# Exploring a minibinder interface with Mpal_0949

The target is the UPF0179 protein Mpal_0949 from Methanosphaerula palustris: MAEIKSKVTLIGAMLARPGLEFIYEGELPACEQCKVRKACNNLKVGRKYRVLSIRATVHGCSVHLNGACAVEIVESPMVGLIKADLAIANSRILPDLSCTQSECKSYPLCHPDGVVSGERYMVSEVLGNAPDHCDKGRSLKLVELLPI

The starting design is a 64-residue minibinder: MILAQIKLNGKVYGFLYDKKTKRLYEFIKGESQKLSYNYSAKLDEEEVKEYEKEFNEKIKKLLQ

Modelled complex:
């Protein structure tokens, strides 16, 4: 199913708030000895998540000040630019992240948070034309992407 | 920009905000002096001010 499903993870209690968006950066060496390692590190590196709710459970943690808090999360939809000929609703694409024009106005949309190189995403909606001209002359469309 | 930090049990716990990426990090720094973190939170500068206030209040309580 291409639908976004909620799951439970643990994040630093100092950060946990409903509506928080975060990028999972991977586990730390201290996590290797932790009894809740799998519950805390059940996410994909580089993916973007949003906190839906906070549960009362707090676990002690050597990494997070005041421990780790249980939260319900979903993977966030992403907004980015893709080649116009690929911008077809309900299609699956492999985003092209090869552009190195880091000073381009569109660079954050060509490299959206949560889009990981080499992974496929579903085009859930075609949002419109690119807001700025592409310096490389590409014809781009603004789309919403969902994880698969 | 480091918003707050505290040294506990030989480790430094802290919070750092990068304005360019709008990412807040909760970091830990041990003997290596290199910052380690497993999340970066997406926050506007207004949201960060609320977090910074809370971090500093909680850190003050830990020192008491």
């Amino acid at each position: 199913m291409a639908e976004i499903k909620s799951k439970v993870t643990l994040i630093g209690a100092m950060l946990a708030r409903p509506g928080l968006e975060f990028i999972y950066e991977g586990e730390l060496p201290a996590c290797e000895q932790c009894k809740v390692r799998k519950a805390c590190n059940n996410l994909k590196v580089g993916r973007k998540y949003r906190v839906l709710s906070i549960r009362a459970t707090v676990h002690g943690c050597s990494v997070h000040l005041n421990g780790a808090c249980a939260v319900e999360i979903v993977e966030s939809p992403m907004v980015g630019l893709i080649k116009a000929d690929l911008a077809i609703a309900n299609s699956r694409i492999l985003p092209d992240l090869s552009c190195t024009q880091s000073e381009c106005k569109s660079y954050p949309l060509c490299h959206p948070d949560g889009v990981v190189s080499g992974e496929r995403y579903m085009v859930s909606e075609v949002l419109g034309n690119a807001p700025d001209h592409c310096d490389k002359g590409r014809s781009l469309k603004l789309v919403e992407l969902l994880p698969i | 920009m480091i918003l707050a930090q505290i040294k506990l049990n030989g480790k430094v716990y802290g919070f750092l905000y990068d304005k360019k990426t709008k990412r807040l990090y909760e970091f830990i720094k041990g003997e290596s002096q290199k910052l380690s973190y497993n999340y970066s939170a997406k926050l506007d500068e207004e949201e960060v001010k609320e977090y910074e206030k809370e971090f500093n209040e909680k850190i003050k309580k830990l020192l008491q």

The site combines an exposed strand edge with a hydrophobic surface. The binder's fourth strand and the loop before it form backbone hydrogen bonds with target Glu21, Ile23 and Glu25. Its other strands and its helix cover target Met14, Leu15 and the loop from Ser62 to Leu65, while target Arg17 and Asp113 offer charged partners.

All structures and binding outcomes here come from computation, and none is an experimental measurement. Each mutant is made from the baseline, the best binder so far, and compared with it.

## 1. Arg23 to Ser

Changing Arg23 to Ser in the binder's third strand is predicted to stabilize the complex. Arginine forms salt bridges with target Glu25 and Asp113, whereas serine makes no lasting contact, so the contacts alone do not explain the gain. Possibly the bridges fail to repay the cost of immobilizing a long, charged side chain. Ser23 joins the baseline.

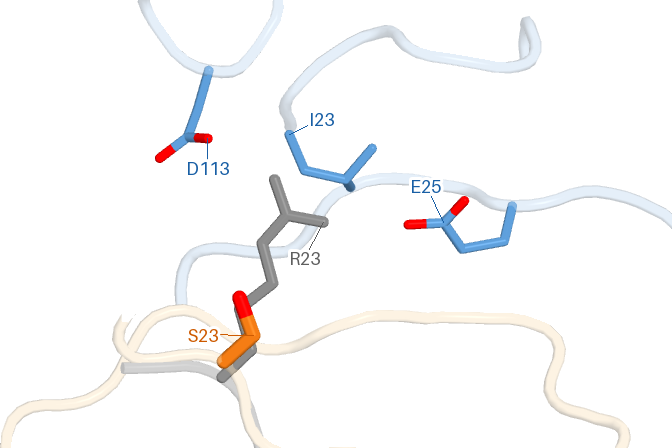
Arg23 to Ser near target Ile23, Glu25 and Asp113, with the old side chain gray, the new one orange and target residues blue. Each close-up shows one of several predicted models, with close polar atoms joined by dashes; the text goes by what most predictions agree on, which may be fewer bonds.

## 2. Tyr37 to His

With Tyr37 changed to His, the mutant underperforms in silico. Tyrosine, in the loop before the binder's fourth strand, rests against target Glu25, but the smaller histidine only grazes target Glu25, Leu28 and Val63. Binder Tyr13 and Glu26 also lose hydrogen bonds to the target backbone, suggesting a wider disturbance that new contacts elsewhere do not offset. The baseline keeps Tyr37.

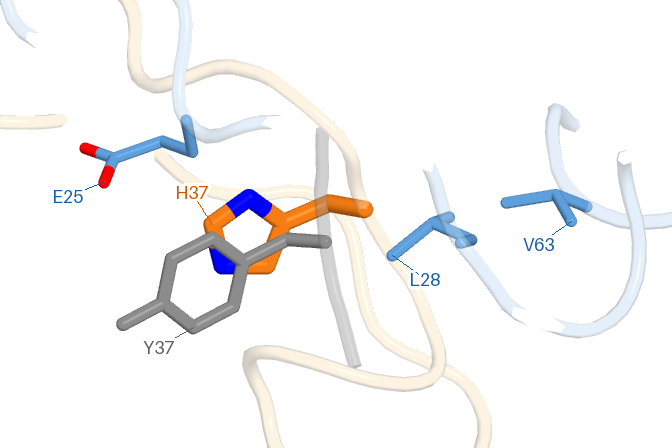
Tyr37 to His beside target Glu25, Leu28 and Val63.

## 3. Lys58 to Glu

Switching Lys58 to Glu in the binder's helix leaves predicted stability about the same. Both side chains lie against target Met14, and glutamate adds packing and a hydrogen bond with target Asn66. The position appears to accept either charge, and the substitution is not carried forward.

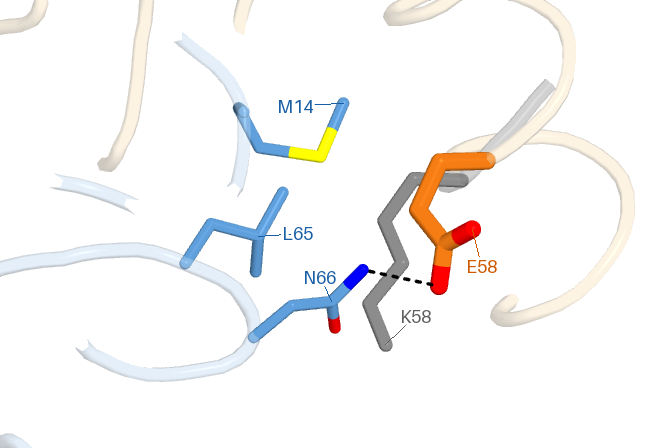
Lys58 to Glu with target Met14, Leu65 and Asn66.

## 4. Ser36 to Phe, Asn38 to Ile and Lys42 to Arg

Together, Ser36 to Phe, Asn38 to Ile and Lys42 to Arg roughly match the baseline in silico. In the binder's loop, Phe36 touches target Leu28 as serine does. Ile38 keeps the backbone bond to target Glu25 but trades hydrogen bonds with target Gly26 and His64 for packing against Tyr24, Val63 and His64. On the fourth strand, Arg42 retains the backbone bond to target Glu21 and the salt bridge to Asp113, with less packing than lysine. Gains and losses may cancel, and none of the three is kept.

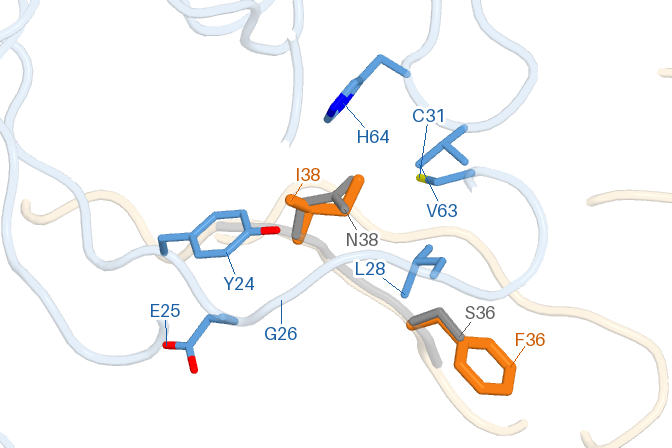
Asn38 to Ile and Ser36 to Phe among target Tyr24, Glu25, Gly26, Leu28, Cys31, Val63 and His64.

## 5. Glu54 to Asp

Shortening Glu54 to Asp has little predicted effect on the complex. Either acid reaches from the binder's helix to form a salt bridge with target Arg17, so the local chemistry is preserved. Glu54 stays.

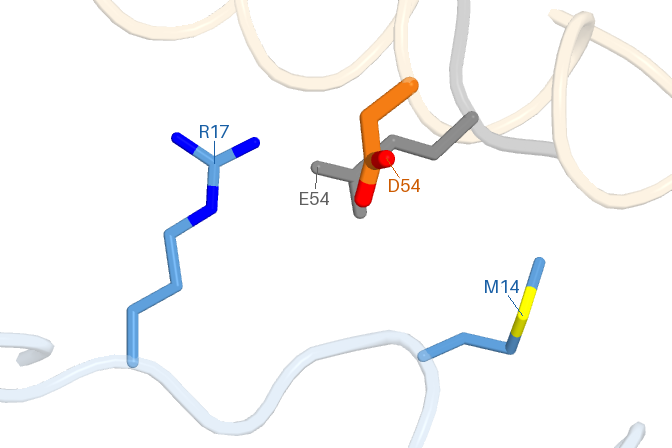
Glu54 to Asp near target Met14 and Arg17.

## 6. Leu43 to Ile

The Leu43 to Ile mutant performs on a par with the baseline in silico. Leucine, in the loop after the binder's fourth strand, leans on target Leu20, while isoleucine hardly reaches it. That contact seems to contribute little, and the baseline is unchanged.

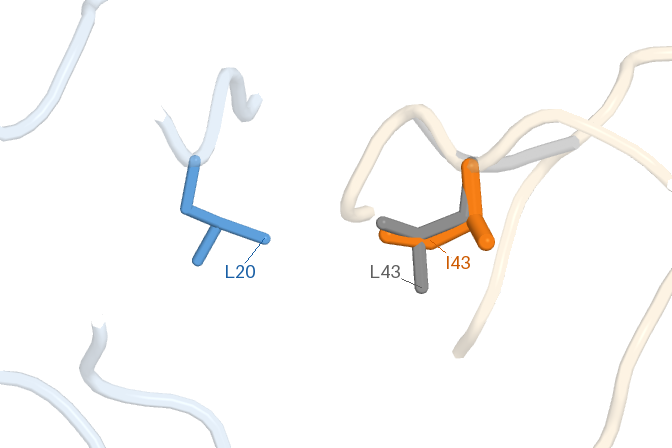
Leu43 to Ile next to target Leu20.

## 7. Tyr37 to Ala, Ala41 to Tyr and Tyr51 to Gly

Combining Tyr37 to Ala, Ala41 to Tyr and Tyr51 to Gly is predicted to destabilize the complex severely. Ala37 gives up most of the tyrosine's contact with target Glu25. Gly51 loses both the packing against target Leu15 and Arg17 and a hydrogen bond to the Leu15 backbone, and glycine may also weaken the binder's helix.

On the fourth strand, Tyr41 reaches beyond target Leu20 to Leu15 and Phe22. Removing two aromatic rings plausibly outweighs this addition, although the damage cannot be assigned to any one substitution. All three are dropped.

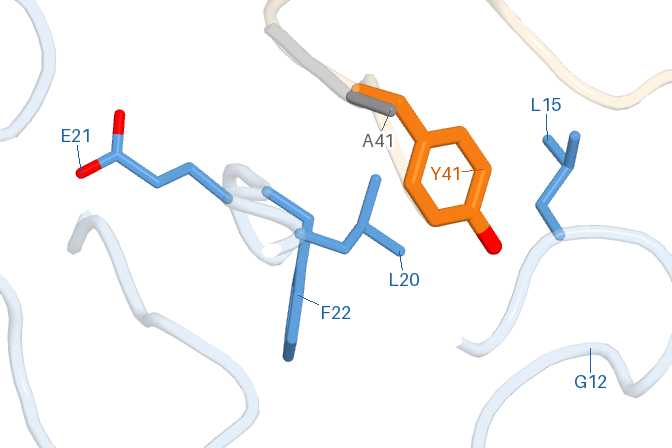
Ala41 to Tyr with target Gly12, Leu15, Leu20, Glu21 and Phe22.

## 8. Tyr37 to His, Asn38 to Lys and Tyr39 to Ile

A mutant carrying Tyr37 to His, Asn38 to Lys and Tyr39 to Ile outperforms the baseline in silico. This time His37 stays against target Glu25. Lys38 preserves the backbone bond to that residue, stretches along target Leu28, Cys31 and Val63, and hydrogen bonds to target Asn41 in place of Gly26 and His64. Lysine's long hydrocarbon stem and polar tip seem suited to this mixed surface.

On the fourth strand, Ile39 keeps the tyrosine's hydrophobic partners, target Ile11, Leu15 and Phe22, and exchanges His64 for Tyr24. Since His37 alone underperforms, the gain probably depends on one or both of its new neighbors. All three enter the baseline.

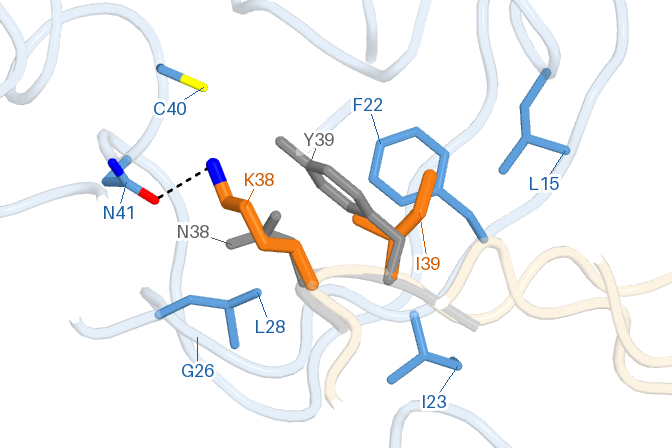
Asn38 to Lys and Tyr39 to Ile among target Leu15, Phe22, Ile23, Gly26, Leu28, Cys40 and Asn41.

## 9. Tyr25 to Asn

Predicted stability hardly moves when binder Tyr25 is changed to Asn. Neither side chain at this third-strand position engages the target consistently, which likely explains the indifference. Tyr25 remains.

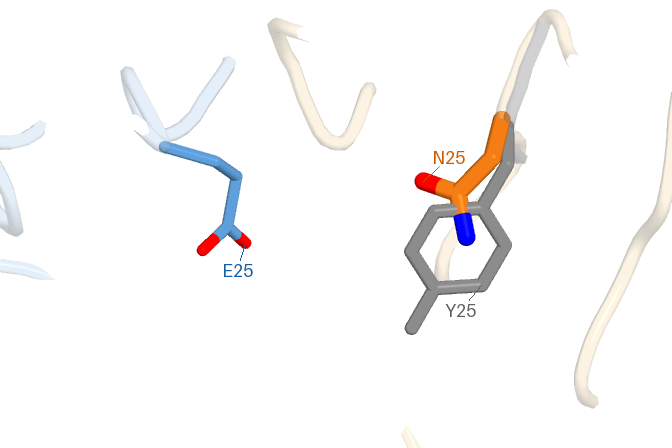
Binder Tyr25 to Asn, shown with target Glu25.

## 10. Tyr51 to Phe

The substitution of Tyr51 to Phe is predicted to destabilize the complex. Phenylalanine still contacts target Leu15 from the helix, but lacks the hydroxyl to bond with its backbone and no longer rests against target Arg17. Binder Glu50 also loses its salt bridge to Arg17. The hydroxyl may help seat this part of the helix, and the baseline retains it.

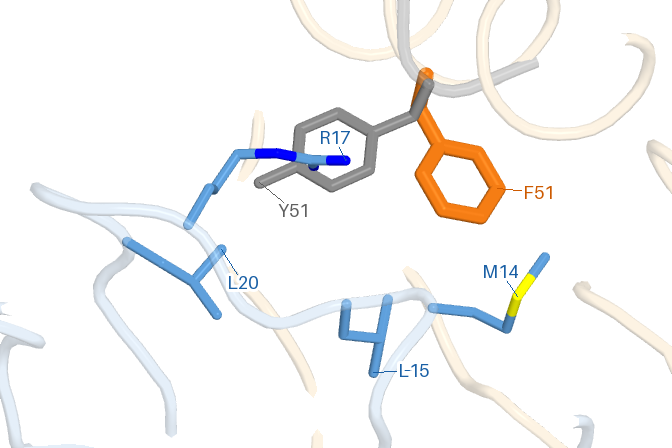
Tyr51 to Phe near target Met14, Leu15, Arg17 and Leu20.

## 11. His37 to Arg

Changing His37 to Arg gives a mutant that slightly underperforms in silico. Histidine sits against target Glu25, whereas arginine only brushes target Glu25, Gly26 and Leu28 and forms no salt bridge. A close fit appears more useful in this loop than a complementary charge. His37 stays.

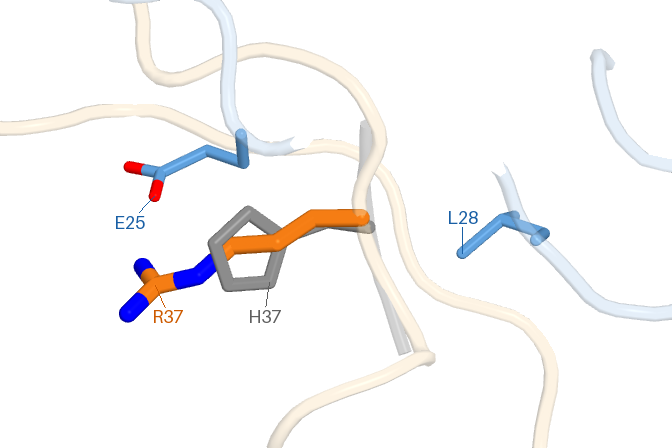
His37 to Arg beside target Glu25 and Leu28.

## 12. Ser40 to Gly

Trimming Ser40 to Gly in the fourth strand is predicted to stabilize the complex. The backbone bond to target Ile23 survives, while serine's hydrogen bond to target Glu25 disappears. Elsewhere, binder Lys11 gains a bond to the backbone of target Ser62, and binder Lys42 settles against target Ile23. One possible reading is that the serine hydroxyl costs more to strip of water than its bond returns. Gly40 is carried forward.

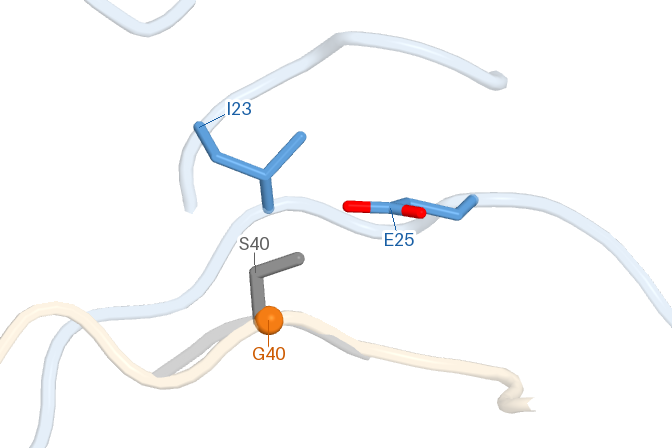
Ser40 to Gly opposite target Ile23 and Glu25.

## 13. Glu54 to Ala

The Glu54 to Ala mutant is about level with the baseline in silico. Alanine gives up the salt bridge to target Arg17 and makes only glancing contact with it and target Met14. With Glu, Asp and Ala all tolerated at this helix position, the bridge looks dispensable. The substitution is not adopted.

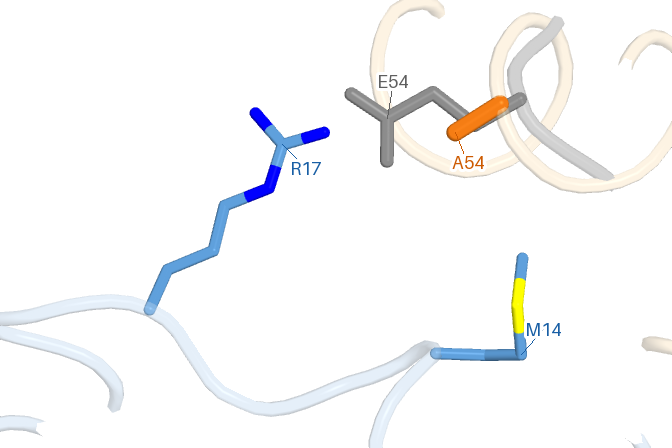
Glu54 to Ala near target Met14 and Arg17.

## 14. Gly40 to Phe

Enlarging Gly40 to Phe makes no appreciable difference to predicted stability. Phenylalanine maintains the backbone bond to target Ile23 and lays its ring against target Ile23 and Glu25. There is evidently room, so glycine's advantage over serine may reflect the missing hydroxyl more than small size. Gly40 remains.

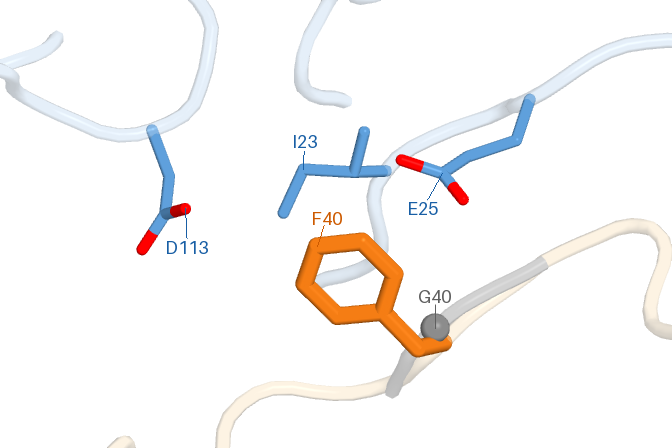
Gly40 to Phe with target Ile23, Glu25 and Asp113.

## What the predictions favor

The best design is mutant 12, which carries Arg23 to Ser, Tyr37 to His, Asn38 to Lys, Tyr39 to Ile and Ser40 to Gly. It far outperforms the starting design in silico, and its interface is predicted with confidence.

Its sequence is: MILAQIKLNGKVYGFLYDKKTKSLYEFIKGESQKLSHKIGAKLDEEEVKEYEKEFNEKIKKLLQ

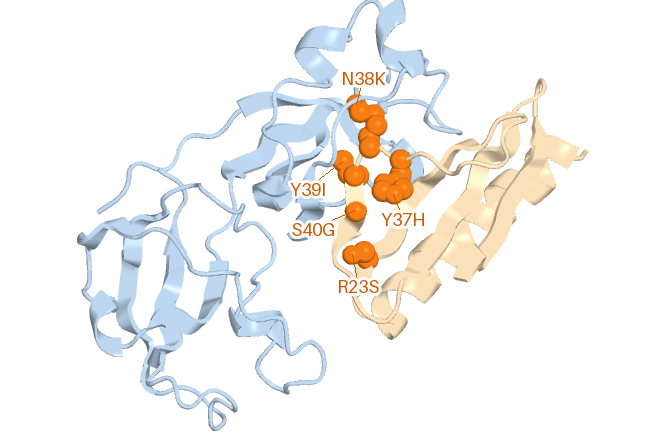
The final complex, with the target pale blue, the binder pale orange and side chains that differ from the start as orange spheres.

The predictions favor a binder whose positions 38, 40 and 42 pair through their backbones with target Glu25, Ile23 and Glu21. Hydrophobic packing accompanies this pairing: binder Ile39 meets target Ile11, Leu15, Phe22 and Tyr24, while binder Ile6, Tyr13, Phe15, Leu24, Phe55 and Leu62, none of them varied here, cover the surface around target Met14, Leu15 and Leu65.

Among the binder positions explored, the preferred side chains are tyrosine at 51, serine over arginine at 23, and glycine or phenylalanine over serine at 40. Position 37 does best with a ring that stays against target Glu25, and histidine is favored there only in the company of Lys38 and Ile39. Positions 25, 43, 54 and 58 tolerate the substitutions tried.

The predictions argue against removing the hydroxyl of binder Tyr51, loosening the contact at position 37, or valuing salt bridges for their own sake. Against this target, some polar contacts can be given up with no predicted loss, or even a gain.